The starting design is a 71-residue helical minibinder directed at an FHA domain-containing protein from Comamonas odontotermitis.

Target sequence: MLPELLVKDANAQLLHSLIVKDGLFSVGREPGCAIVLSSPDISRRHAAFTHSSHFGVLAVEDHGSKNGIFVNGLQMRRSVLYTGDVVRVGNYLIHVRTGSSGPPGMDSVAARREGRAGDVTL

Starting binder: QEHDREYLLKRAMKLYKFIIRLAKKYPSSNSKQIIKLFKRKRKRAKNLNADQLKIALDIDSDYLEDFMKKQ

Predicted structure:
């Protein structure tokens, strides 16, 4: 069952959602990121989510961002993530949901991998 | 191996318990969030297999190292 990331703004408005397949899913202001967040508080290549369906592990890592990432309110360099965890990037909240949404909706765009998947992706 | 899982689970529990203890010993504005987050990780780790525990230990041990550097 694939994780889903729900991207919400500071007003808790859902901006979009992504089904997290194997690989690395970047977060940042740069248009090529899997999750593009346009606020000036967000570094161009701010962070990345990594998912291995082989191991069943989802993690997030700060990629040297100016303002960091916050897992359930705590700034962390990287963290394993579970259902119900919330990652904050700038004023955006990214909620981790279990149970694949599986819906083929256009506003639920599957996340695009950028570059090579991490070493836990098989 | 199930014995490898049991060993890895004990190590993960020790890691998370130690982080919680340090947050109590060195109080900060983040202490409540640290305790809450790592208690949650302890609870979730009990359901992990050995491969998942290896990954969780590797990733979450970074927090301990970062915490110790800032003290």

The binder lays its second and third helices across target strands and loops. Its N30, I34, L37 and Y63 gather around target L74, its R44 and L48 meet target Y82, and its I55 rests against target F55 and V57. Binder R40 pairs with target D85, while aspartates on helix 3 face target R77 and R78. All structures and binding changes described here are computed, not measured.

## Position 59, valine

The first mutant changes I to V at position 59, in helix 3, where isoleucine lies against target R78, S79 and V80. With this substitution, the binder is predicted to hold the target about as firmly. Valine reaches the same residues, and binder A56 now meets target V80, so the extra methyl group seems dispensable. The starting design remains the incumbent, the best design so far and the parent of the next mutant.

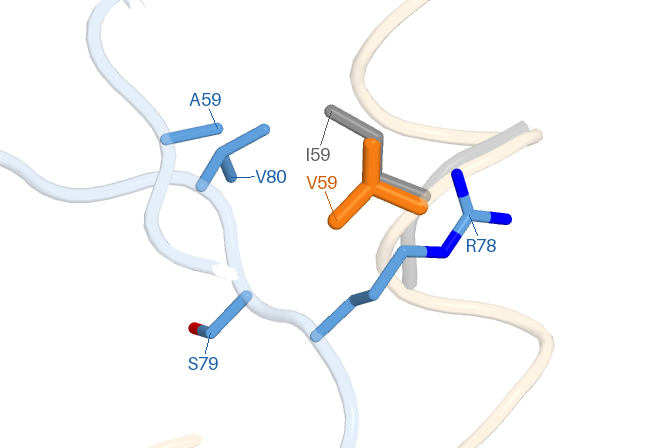
I to V at position 59, with the old side chain gray, the new one orange and target A59, R78, S79 and V80 blue. Each close-up shows one of several predicted models, with close polar atoms joined by dashes; a bond that most other predictions lack is treated as absent in the text.

## Position 63, methionine

Y to M at position 63 replaces a helix 3 ring that covers target L74 and M76. Carrying methionine, the binder forms a predicted interaction far weaker than the incumbent's. M63 reaches only L74, and binder D60 loses its hydrogen bond to the target V80 backbone. A slim, flexible chain probably cannot cover this hydrophobic patch as the ring does, and tyrosine stays.

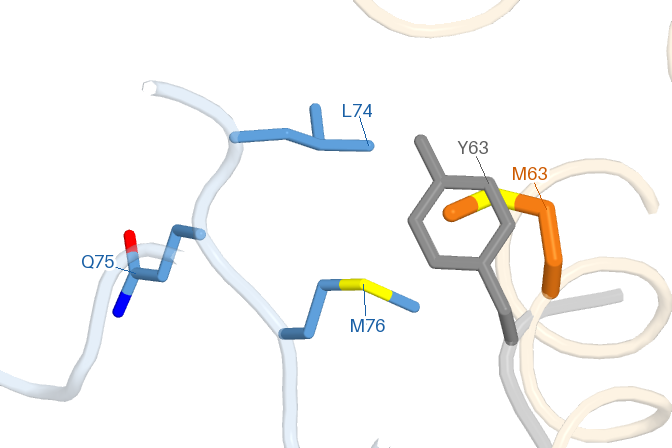
Y to M at position 63, beside target L74, Q75 and M76.

## Position 55, phenylalanine

I to F at position 55 enlarges the helix 3 residue that sits against target F55 and V57. After this substitution, the binder is expected to lose affinity relative to the incumbent. The ring keeps both partners, but binder Q52 loses its hydrogen bond to the backbone of target F55. The added bulk may disturb the local fit, and isoleucine is retained.

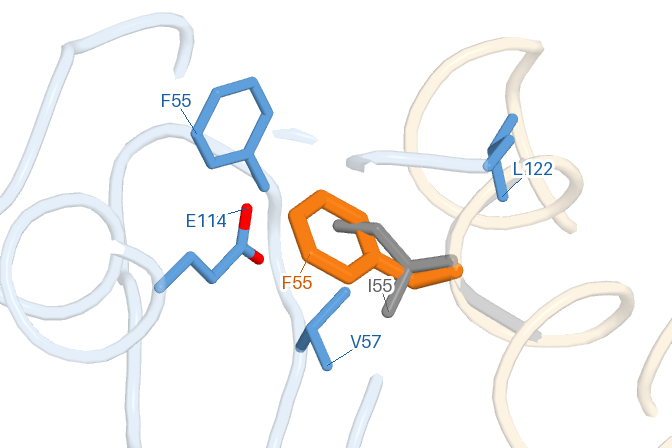
I to F at position 55, with the old binder overlaid on the new pose near target F55, V57, E114 and L122.

## Position 44, isoleucine

R to I at position 44 removes a helix 2 arginine that leans on target Y82 and hydrogen-bonds to the T83 backbone. With isoleucine, the binder is predicted to hold the target far more firmly, and this mutant becomes the incumbent. I44 keeps the Y82 contact, although the T83 bond disappears, as do hydrogen bonds made by binder Q52, D58 and D60. A compact hydrophobic side chain likely suits the tyrosine ring better than a long, charged one.

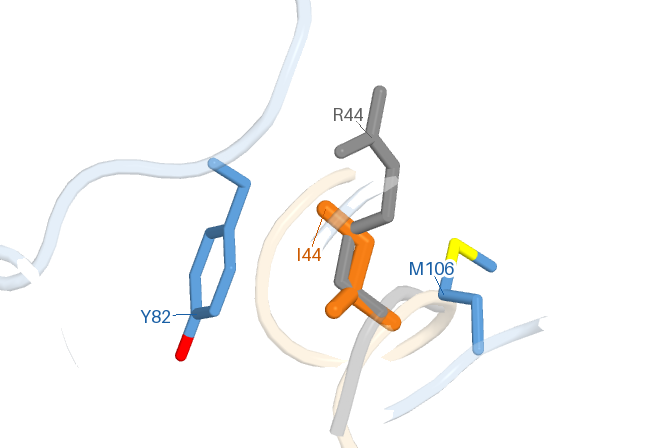
R to I at position 44, with the old binder overlaid on the new pose near target Y82 and M106.

## Position 62, glutamate

D to E at position 62 lengthens a helix 3 acid that forms salt bridges with target R77 and R78. Carrying glutamate, the binder forms a modelled interaction that roughly matches the incumbent's. Both bridges persist, while binder D66 loses its own to R77. The flexible arginines can probably accommodate either length, and aspartate stays.

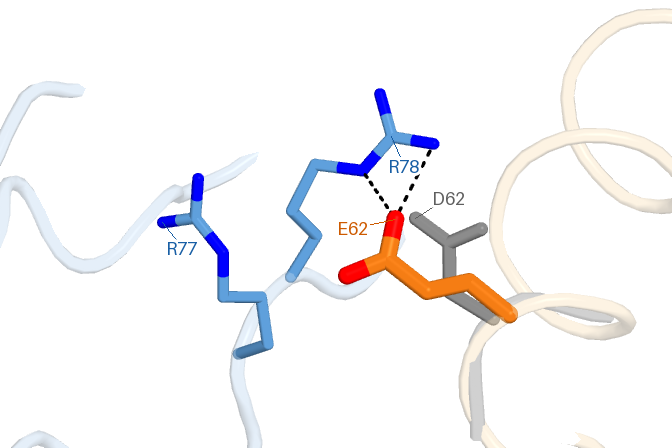
D to E at position 62, facing target R77 and R78.

## Position 47, leucine

N to L at position 47 alters a residue at the end of helix 2 that only grazes target V109. After this substitution, the binder shows a large predicted loss in affinity, so asparagine is kept. Leucine makes no lasting target contact, and the contacts do not explain a loss of this size.

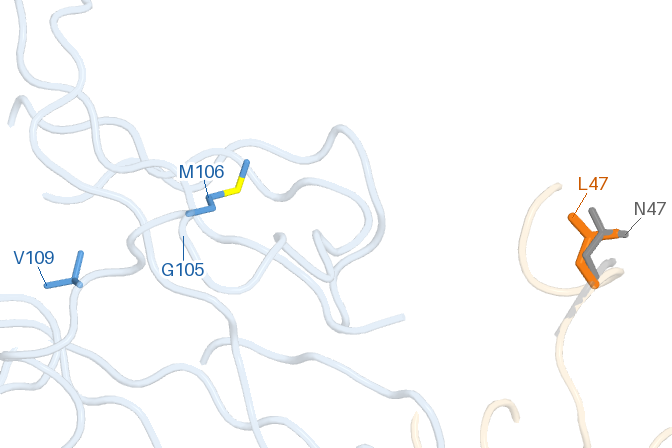
N to L at position 47, near target G105, M106 and V109.

## Position 62, glutamine

D to Q at position 62 removes the charge that pairs with target R77 and R78. With glutamine, the binder is computed to hold the target about as firmly, and the incumbent stands. Q62 merely brushes R77, its salt bridges are gone, and binder I59 loses touch with target V80. Taken with the glutamate mutant, this suggests that the charge here adds little, as is common for salt bridges exposed to water.

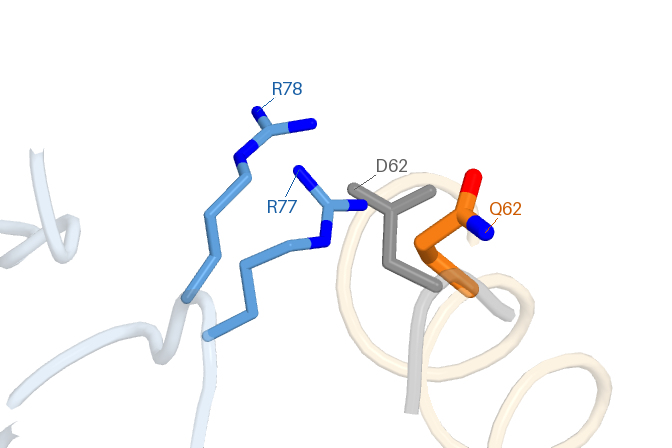
D to Q at position 62, beside target R77 and R78.

## Position 30, arginine

N to R at position 30 puts a long, basic side chain where helix 2 touches target L74. Carrying arginine, the binder forms a predicted interaction on a par with the incumbent's. R30 still meets L74, and the backbone of binder D58 regains its hydrogen bond to target R78. The position appears tolerant, but the substitution is not adopted.

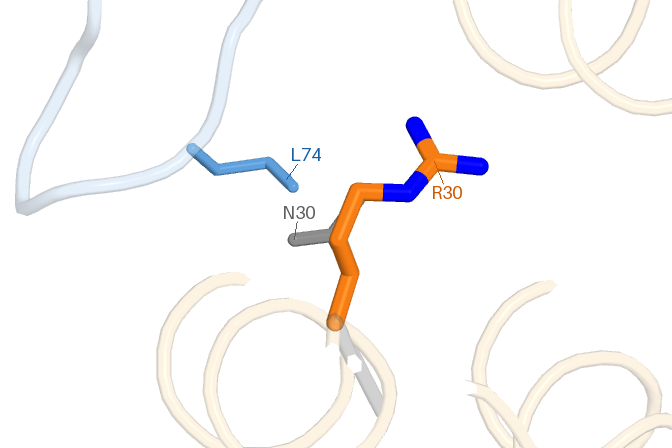
N to R at position 30, next to target L74.

## Position 38, tyrosine

F to Y at position 38 adds a hydroxyl to a helix 2 ring in light contact with target L74 and M76. After this substitution, the binder is expected to lose affinity. Y38 skims only M76, and binder K41 loses its hydrogen bond to the target V80 backbone. The hydroxyl may sit poorly in these nonpolar surroundings, and phenylalanine stays.

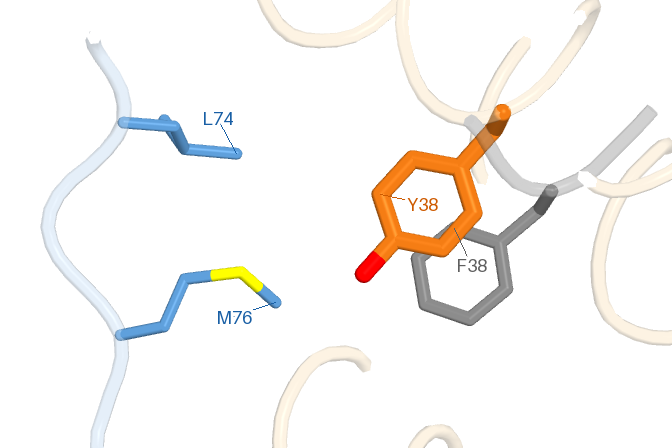
F to Y at position 38, near target L74 and M76.

## Position 2, lysine

E to K at position 2 reverses a charge on helix 1 that has no stable contact with the target. With lysine, the binder is predicted to hold the target about as firmly. K2 finds no partner either, which probably accounts for the indifference. The incumbent is unchanged.

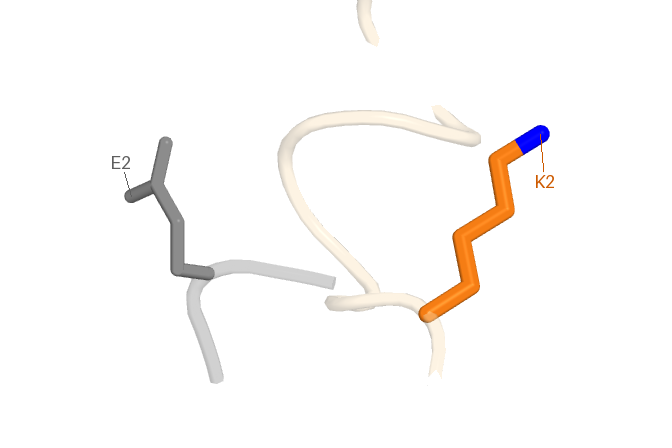
E to K at position 2, with the old binder overlaid on the new pose and no target residue close enough to draw.

## Position 41, tryptophan

K to W at position 41 replaces a helix 2 lysine that hydrogen-bonds to target S79 and the V80 backbone. Carrying tryptophan, the binder forms a computed interaction far weaker than the incumbent's, so lysine stays. The mutant cannot be placed reliably on the target, leaving its contacts unknown. Plausibly the bulky ring neither fits this central site nor replaces the lysine's bonds.

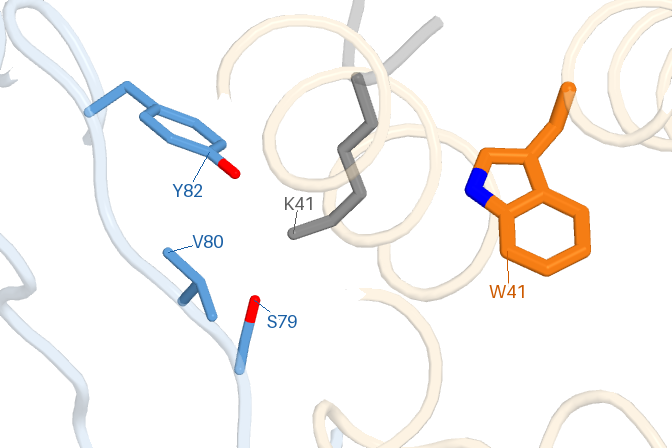
K to W at position 41, with the mutant overlaid on the earlier pose beside target S79, V80 and Y82.

## Position 48, arginine

L to R at position 48 changes the loop residue between helices 2 and 3 that rests on target Y82. After this substitution, the binder shows a predicted loss in affinity. Arginine makes only glancing contact with target G56 and Y82, and binder L37 parts from target L74, although binder Q52 and D58 recover hydrogen bonds. As at position 44, Y82 seems to prefer an aliphatic neighbor, and leucine is kept.

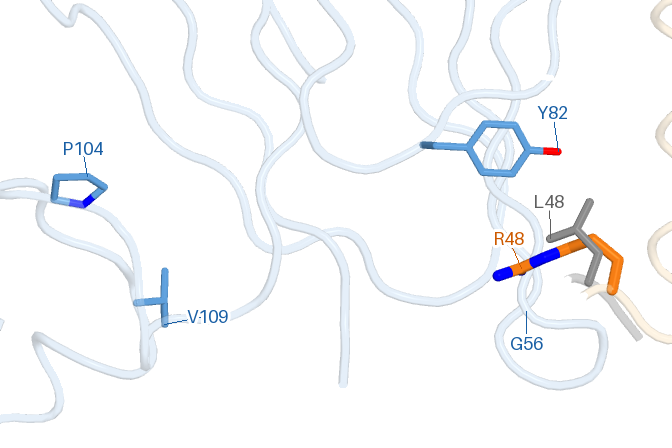
L to R at position 48, among target G56, Y82, P104 and V109.

## Position 55, arginine

I to R at position 55 introduces a charge where isoleucine meets target F55 and V57. With arginine, the binder is predicted to hold the target far less firmly. It adopts a different pose in which R55 has no consistent partner. Together with the phenylalanine mutant, this points to a site that needs a hydrophobic group of moderate size, and isoleucine remains.

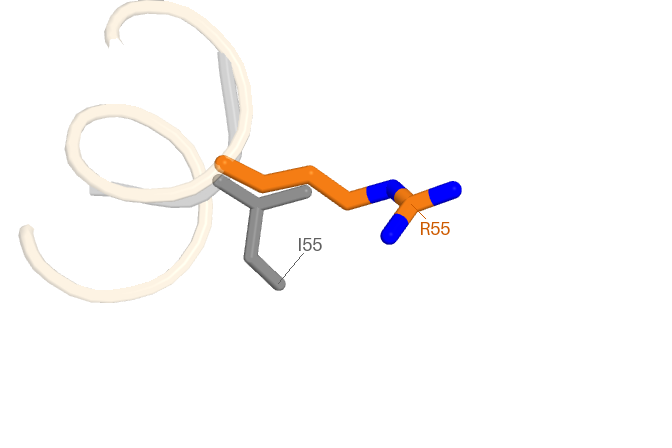
I to R at position 55, with the old binder overlaid on the new pose and no target residue within drawing range.

## Position 40, methionine

R to M at position 40 replaces a helix 2 arginine that pairs with target D85 and hydrogen-bonds to the T83 backbone. Carrying methionine, the binder forms a modelled interaction weaker than the incumbent's. M40 makes neither bond and settles against nothing else on the target. These polar contacts appear to matter more than those at position 62, and arginine stays.

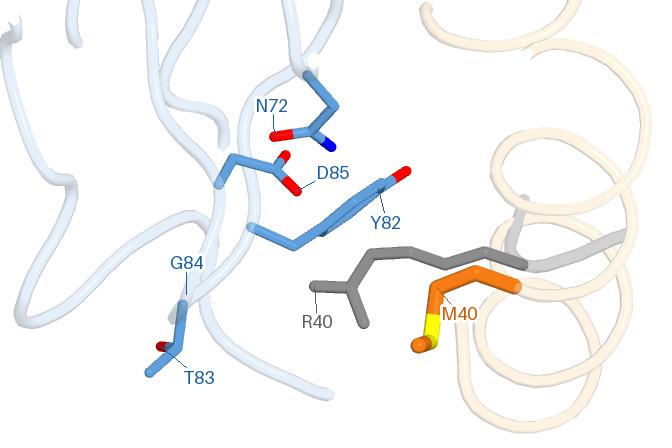
R to M at position 40, near target N72, Y82, T83, G84 and D85.

## Position 37, isoleucine

L to I at position 37 moves the branch point of a helix 2 side chain that contacts target N72, L74 and M76. After this substitution, the binder is expected to gain affinity, and the mutant becomes the incumbent. I37 keeps N72 and L74 but gives up M76, while binder Q33 gains a hydrogen bond to the N72 backbone. The new shape may let the helix settle better against this target loop.

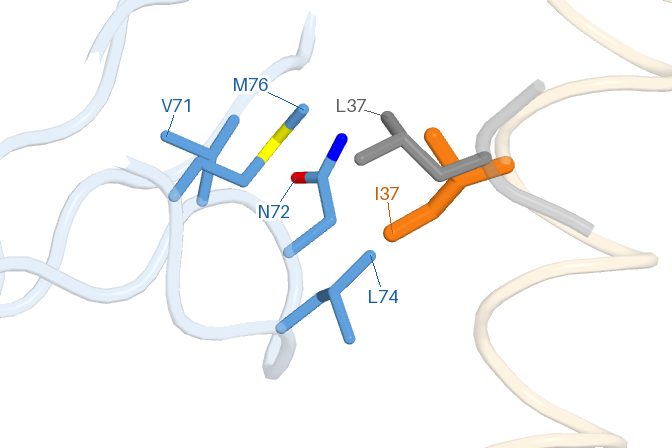
L to I at position 37, beside target V71, N72, L74 and M76.

## Position 11, glutamate

R to E at position 11 reverses a helix 1 charge with no regular partner on the target. With glutamate, the binder is predicted to hold the target about as firmly, and the incumbent stands. The pose shifts, but E11 also stays out of the interface, which likely explains the similar result.

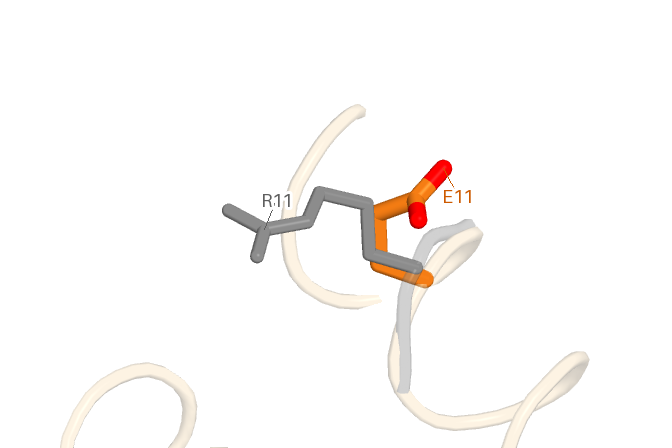
R to E at position 11, with no target residue near enough to draw.

## The resulting design

The best design carries R to I at position 44 and L to I at position 37. Its predicted binding is far better than that of the starting design, and its interface is modelled with confidence.

Final binder: QEHDREYLLKRAMKLYKFIIRLAKKYPSSNSKQIIKIFKRKRKIAKNLNADQLKIALDIDSDYLEDFMKKQ

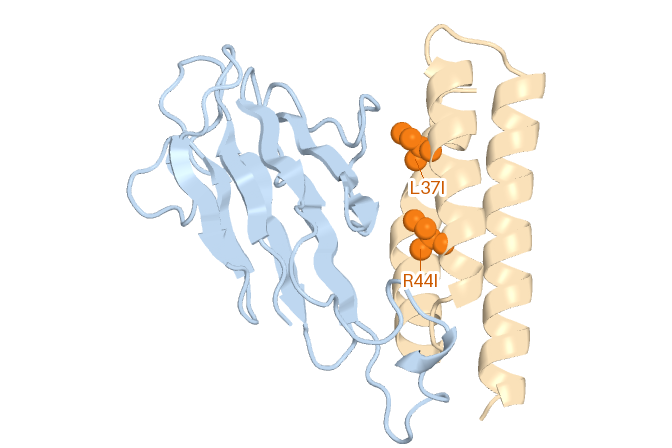
The final complex, with the target pale blue, the binder pale orange and the side chains that differ from the start as orange spheres.

## What this target wants

The predictions favor well-fitted hydrophobic side chains at three patches. Target Y82 suits aliphatic partners, binder I44 and L48. Target F55 and V57 suit isoleucine at binder position 55. The target loop bearing N72, L74 and M76 suits binder I37 and the ring of Y63, with F38 preferred over tyrosine beside them.

The polar residues that appear worth keeping are binder K41, which hydrogen-bonds to target S79, and binder R40, which engages target T83 and D85. Binder N47 is also favored over leucine, for unclear reasons. Binder positions 2, 11, 30, 59 and 62 tolerate the substitutions tried without a predicted gain.

The predictions argue against arginine at binder positions 44, 48 and 55, bulky rings at 41 and 55, and methionine in place of R40 or Y63.